Scientist: How does a minibinder grip an exposed strand edge, where backbone groups need hydrogen-bond partners and hydrophobic side chains lie among charged ones? That is the problem posed by our target, a DNA polymerase III beta sliding clamp C-terminal domain-containing protein from the Terrabacteria group.

The target sequence is: MIDGKFPDYQAILPKDHKTRAVLDAGDLLKACKQASIIAREGSNVVRFHLQPGADQTGKVNLLAESDETGASEIELEATVEGQELDIAFNVKFLQDGLEAITTKNVTIEANAHNTPAVLHSTGDEENVYVLMPMHIDGR

The starting binder, 84 residues long, is: RPDASDYRLLRLERTPDGIDAIVADPDGREIVGRLPPARRRLTLRHGSRRIHVLDVDIEEIDADPSRGLIRIVAEAMHAVLERQ

Modelled complex:
Amino acid sequence: MIDGKFPDYQAILPKDHKTRAVLDAGDLLKACKQASIIAREGSNVVRFHLQPGADQTGKVNLLAESDETGASEIELEATVEGQELDIAFNVKFLQDGLEAITTKNVTIEANAHNTPAVLHSTGDEENVYVLMPMHIDGR
Amino acid sequence: RPDASDYRLLRLERTPDGIDAIVADPDGREIVGRLPPARRRLTLRHGSRRIHVLDVDIEEIDADPSRGLIRIVAEAMHAVLERQ
Repeated sequence: MIDGKFPDYQAILPKDHKTRAVLDAGDLLKACKQASIIAREGSNVVRFHLQPGADQTGKVNLLAESDETGASEIELEATVEGQELDIAFNVKFLQDGLEAITTKNVTIEANAHNTPAVLHSTGDEENVYVLMPMHIDGR
Repeated sequence: RPDASDYRLLRLERTPDGIDAIVADPDGREIVGRLPPARRRLTLRHGSRRIHVLDVDIEEIDADPSRGLIRIVAEAMHAVLERQ
């Protein structure tokens, strides 16, 4: 029996609106590399939990799970505007996008768990990276 | 939601460096796309903007290039333009 996982609730039915996170690019890349150790033993999935908070009181959690090794969770401080969001990516391609970021901060923008996210160097509107989401839990 | 039927594939060419494509957006403007053979990264140029689509579904493109590429382009453009 899978451990009873359930998407956090679609029954809350968030309205269509952007979630935007701004955080230290180096910290995020490091967290992604650490999460990749677990993720590559499973399905190469890393899950982001974006939790709103003004200034640096928001949070971005990176979660990776493997049947063999267990789970890791890494929490980063961020400025997060909009609604709380869970969204999953292939860790290898997420890492590829983050390695292209050369600025101190990175911006991640996403609307929903099943639509593509946009990642870019904070302040750069000419070079943007689109990450296709992976399925969260049977969708 | 993006409507992929508003995008049209104008040209698709396989080269030694991968796939080159030109797609017309709903306004008739060109989106120039390139998909290198080993990276699963589709690079689009639309005006002054460069859009790097990571983790493209190569099998979808190979199965039906006009539909698969158009769907991916439409979704990427929607994601980028709705953040403006």

Colleague: All structures and outcomes here are computed, and none is measured. Each trial edits the best design so far and is compared with it.

Scientist: The first trial pairs A79T and R83K. Binder A79, in helix 2, touches target P116. Loop residue R83 contacts target K18 and V118 and forms a salt bridge with E109. What happens?

Colleague: The pair ranks far lower. T79 keeps target P116, while K83 keeps a backbone bond to K18 but trades E109 and V118 for N111 and T115. Hydrophobic contacts elsewhere also go. The lost salt bridge may matter, though neither edit is isolated.

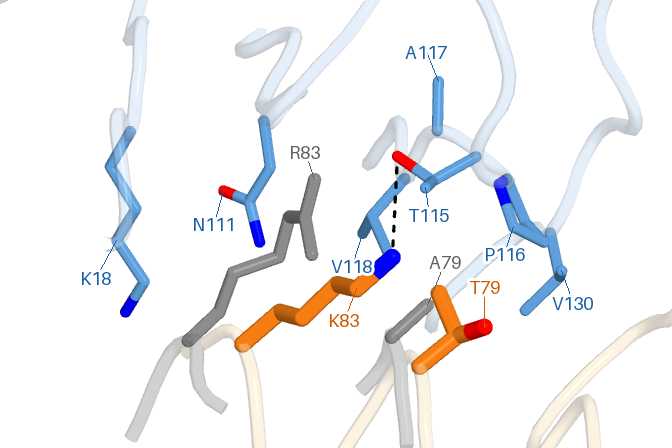
R83K and A79T, with old side chains gray, new ones orange and target residues, including K18, N111, T115 and P116, blue. Only one of the repeated predictions is pictured each time, with dashes for its possible hydrogen bonds; the text goes by what most predictions agree on, which may be fewer bonds.

Scientist: What about E82S in helix 2, where the backbone hydrogen-bonds to target K18?

Colleague: It outperforms the start in silico and is carried forward. S82 keeps that bond and adds one to target N111, suggesting that a short polar side chain fits here.

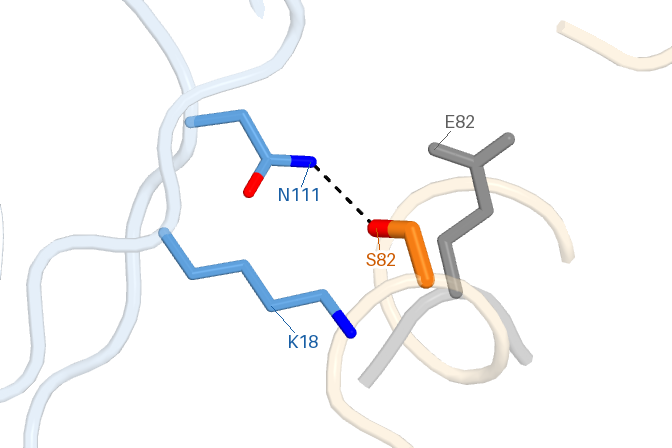
E82S with target K18 and N111.

Scientist: And R40L, at a loop residue resting against target F93?

Colleague: That is a far poorer predicted binder, with no reliable placement on the target. Leucine can pack against aromatic rings, so arginine probably supplies something more, perhaps reach or charge.

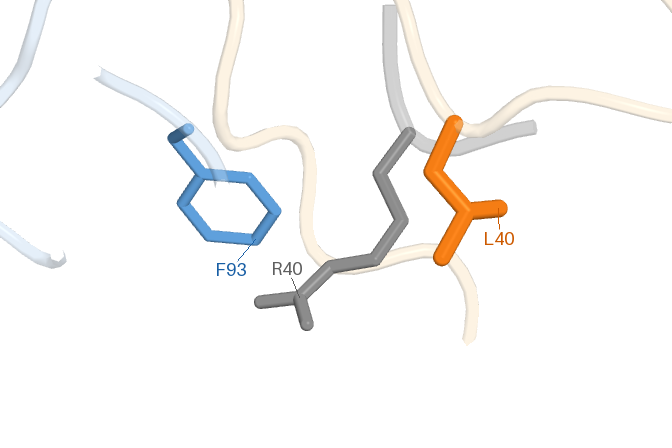
R40L with target F93.

Scientist: D55Y and Q84W both alter loops. D55 touches target F93, and the Q84 backbone bonds to target K18. How do they fare?

Colleague: They rank lower. Y55 still meets F93, but binder L54 no longer does. W84 gives up the bond and lies against target K18, R20 and E81. Either bulky ring might displace a useful contact.

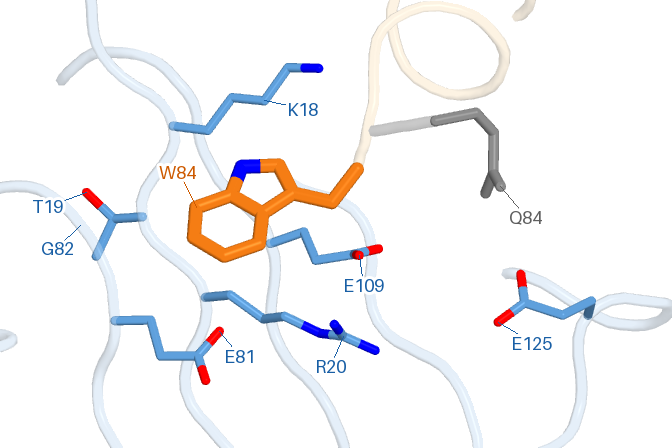
Q84W with target residues including K18, R20 and E81.

Scientist: Does R1H matter? That loop arginine only grazes target T115.

Colleague: It is predicted to be neutral and is not kept. H1 makes no lasting target contact, consistent with a peripheral position.

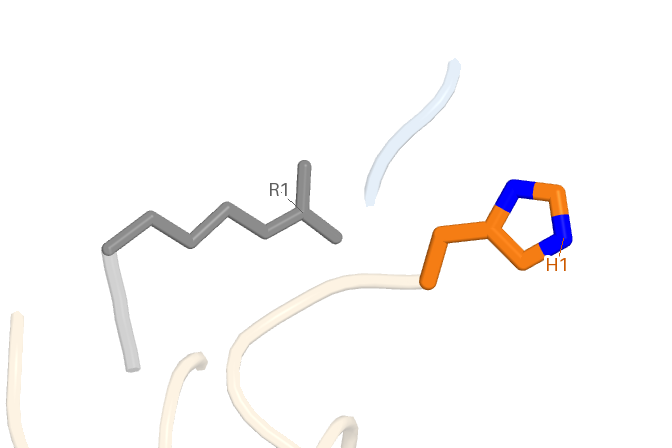
R1H, with the old binder overlaid on the new pose and no target residue close enough to draw.

Scientist: What of H46L in strand 4 with L69M in helix 2? Neither original residue steadily touches the target.

Colleague: They underperform by a wide margin in silico. The new residues also stay clear of it, while binder L54 loses target F93 and binder E75 gains target M132. The contacts do not explain so large a drop.

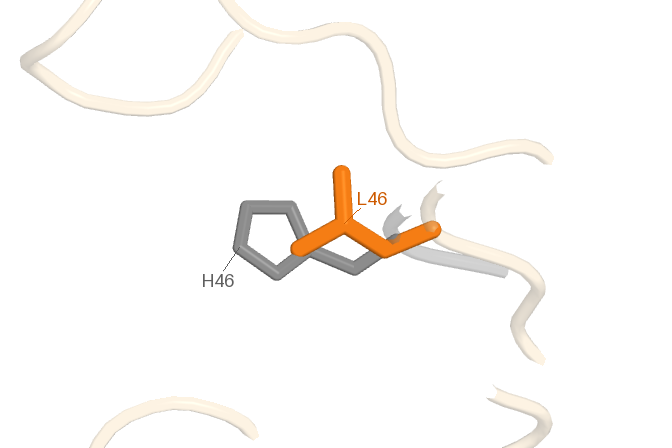
H46L, with no target residue close enough to draw.

Scientist: Next are E30P and H52T. E30, in strand 3, has no stable target contact. H52, in strand 5, pairs its backbone with target V128 and V130 and leans on Y129.

Colleague: This design ranks higher, so both edits join E82S. T52 keeps those contacts, and P30 stays off the interface. Binder V53 gains target V130 and binder L54 adds backbone pairing with target M132, though binder A79 leaves target P116. Threonine favors strands and may help extend the pairing, but P30 could also contribute.

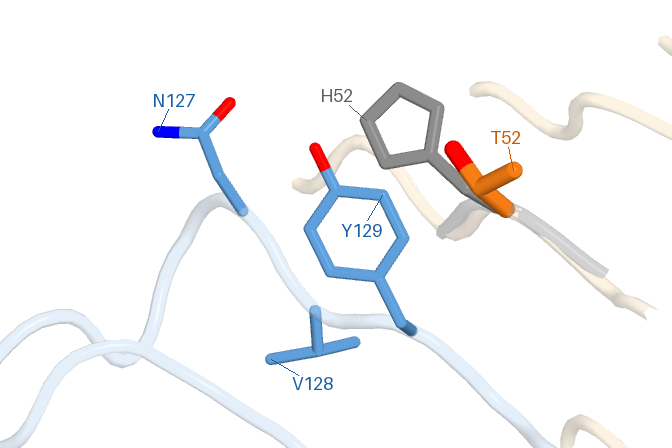
H52T with target N127, V128 and Y129.

Scientist: How about the loop edits R40Q and S48R? R40 touches target F93, and S48 hydrogen-bonds to target E126.

Colleague: Together they are predicted to be deleterious. Q40 still touches F93, and R48 meets E126 without the hydrogen bond. Binder R49, V53 and L54 lose some packing, so one or both edits may unsettle strand 5.

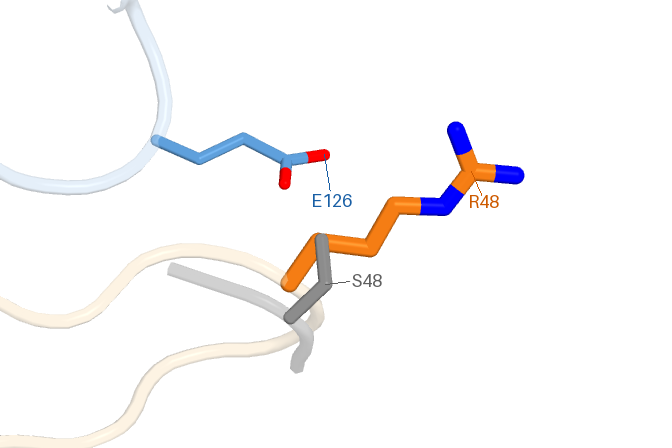
S48R with target E126.

Scientist: Now L54D with A76I. In strand 5, L54 nestles against target F93, Y129 and L131 and pairs with V130 and M132. In helix 2, A76 touches target V130.

Colleague: The result ranks far lower. D54 still touches target F93 and hydrogen-bonds to Y129, but loses L131 and the backbone pairing, and sits near negatively charged D96. I76 only brushes V130. A carboxylate in this hydrophobic patch is a plausible cause, though the larger I76 may share the blame.

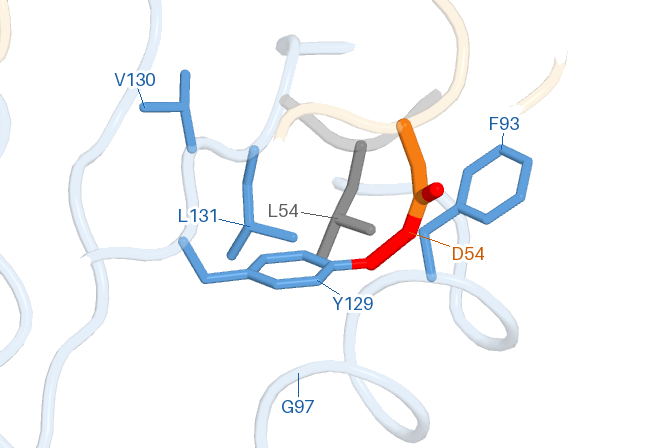
L54D with target residues including F93, Y129 and L131.

Scientist: What about T52I and L54V? T52 pairs with target V128 and V130 beside Y129, and L54 has the contacts just described.

Colleague: They make a much poorer predicted binder. The side chains keep their partners, but V54 loses the backbone bond to target M132. Valine may be too short to seat the strand, or isoleucine may suit position 52 less well.

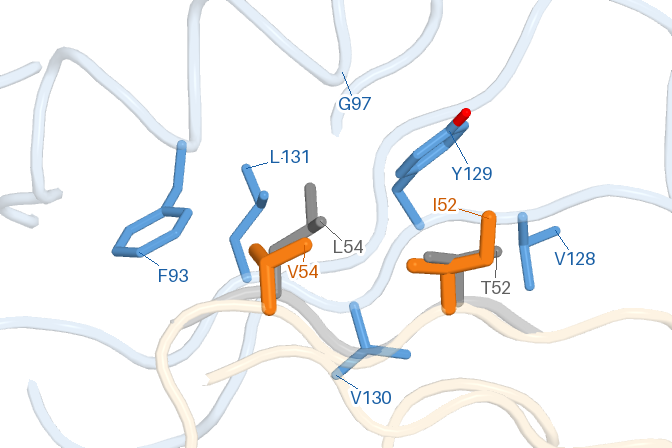
L54V and T52I with target residues including F93, V128, Y129 and L131.

Scientist: Then I51V and R83Q? I51, in strand 5, touches target V128. R83 now forms salt bridges with target E109 and E125, hydrogen-bonds to H120 and touches V118.

Colleague: They underperform in silico. V51 keeps V128. Q83 still touches target E109 and V118 and gains a backbone bond to K18, but the salt bridges and H120 bond vanish, as does strand pairing with M132. Losing positive charge beside the glutamates probably hurts, though I51V could too.

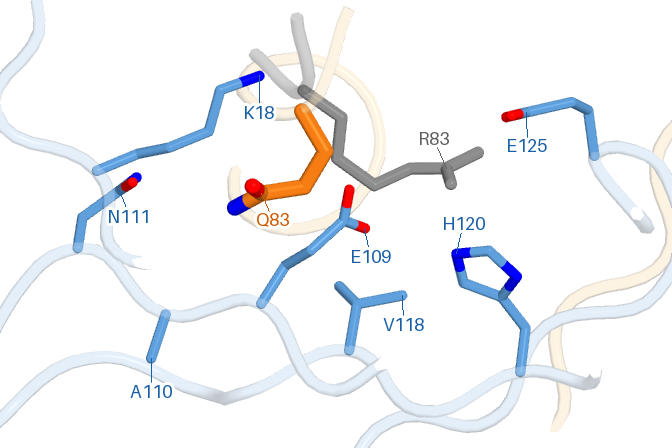
R83Q with target residues including K18, E109, H120 and E125.

Scientist: Consider R11D with S48G. R11, in strand 1, has no regular target partner, while S48 bonds to target E126.

Colleague: That pair ranks lower. D11 stays off the interface and G48 scarcely reaches E126. Bonds to target M132 and H120 also go. A looser loop or the charge reversal might be responsible.

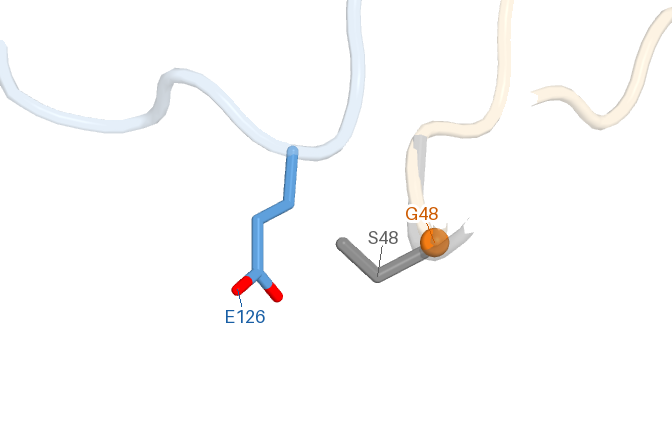
S48G with target E126.

Scientist: And the loop edits R39E and D55G? R39 skims target F93, while D55 rests against it.

Colleague: They rank about level with the best design so far, which stays unchanged. E39 has no persistent contact, and G55 only grazes target F93 and M132. Neither original side chain seems essential.

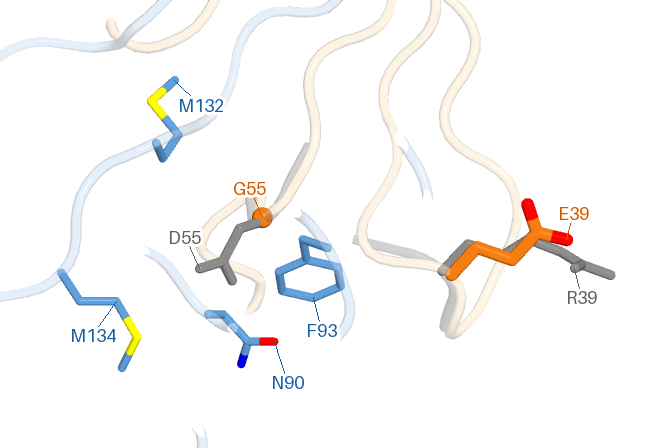
D55G and R39E with target N90, F93, M132 and M134.

Scientist: What does R40Q do alone, at that contact with target F93?

Colleague: It is predicted to be deleterious. Q40 keeps F93, but binder V53 loses target V130 and binder L54 loses its bond to target M132. Since leucine also ranks lower, arginine's length or charge may help position this region.

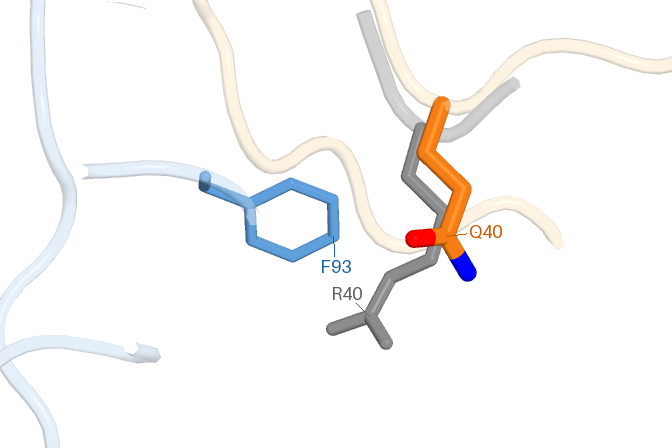
R40Q with target F93.

Scientist: And S48R alone, replacing the serine that bonds to target E126?

Colleague: It is predicted to be neutral and is not adopted. R48 lies against E126, perhaps compensating for the lost hydrogen bond. This points to R40Q as the main liability in their earlier pairing.

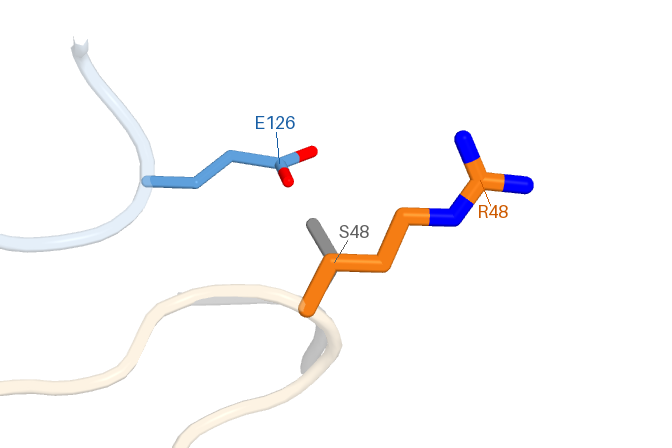
S48R with target E126.

Scientist: How does A76L fare, where helix 2 meets target V130?

Colleague: It ranks far lower. L76 touches V130, but binder V53 loses that contact and binder L54 loses its pairing with target M132. The extra bulk probably crowds the neighboring strand, which also fits the trial containing A76I.

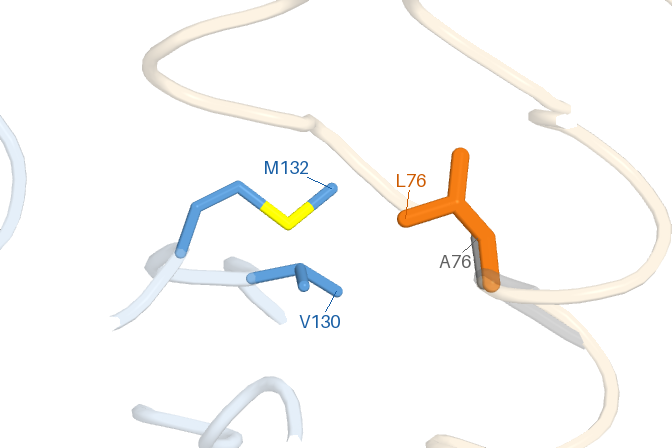
A76L with target V130 and M132, the old binder overlaid on the new pose.

Scientist: What about R39F and V56A? These loop residues lightly touch target F93 and M132, respectively.

Colleague: They underperform heavily in silico. Neither new residue holds a target contact. Packing shifts elsewhere, and the backbone bond to target M132 goes. V56 may support the strand's end, or F39 may disturb its loop, but the pair cannot separate these possibilities.

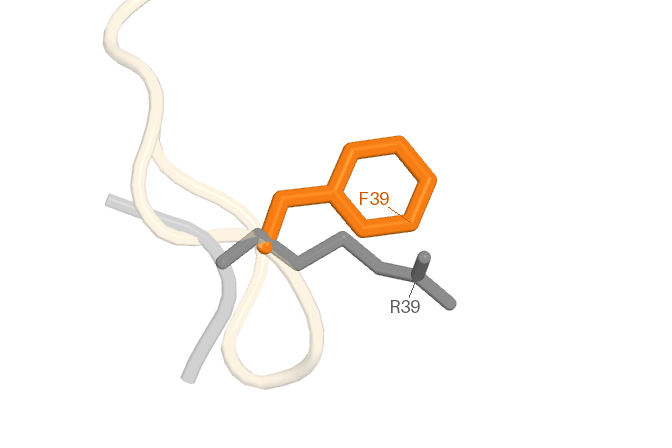
R39F, with the old binder overlaid on the new pose and no target residue close enough to draw.

Scientist: Which design is best overall?

Colleague: The one carrying E30P, H52T and E82S. It ranks far higher than the start, and its interface is predicted with confidence.

Its sequence is: RPDASDYRLLRLERTPDGIDAIVADPDGRPIVGRLPPARRRLTLRHGSRRITVLDVDIEEIDADPSRGLIRIVAEAMHAVLSRQ

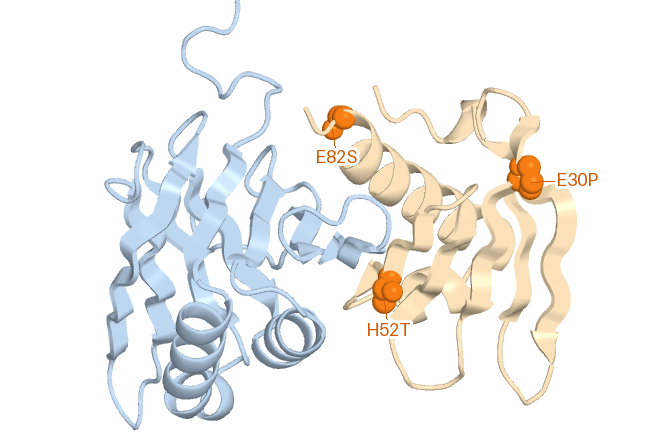
The whole final complex, with the target pale blue, the binder pale orange and side chains that differ from the start as orange spheres.

Scientist: So what does this target want from a binder?

Colleague: The predictions favor a strand whose backbone, at binder positions 50, 52 and 54, pairs with target E126, V128, V130 and M132. Leucine at 54 suits the hydrophobic patch of target F93, Y129 and L131, while binder I51, V53 and V80 cover target V128 and V130. Threonine at 52 is favored, at least alongside proline at 30.

Around that strand, they favor a small alanine at binder position 76, a short polar serine at 82 near target N111, arginine at 40 against target F93, and arginine at 83 beside target E109 and E125. Binder R41 adds a salt bridge to target D96, and positions 1, 48 and 55 tolerate some change.

The predictions argue against bulk at 76 and against leucine or glutamine at 40. Less directly, from paired edits, they disfavor a shorter or acidic residue at 54 and replacing arginine at 83. Even edits away from the interface call for care, since they too can make a much poorer predicted binder.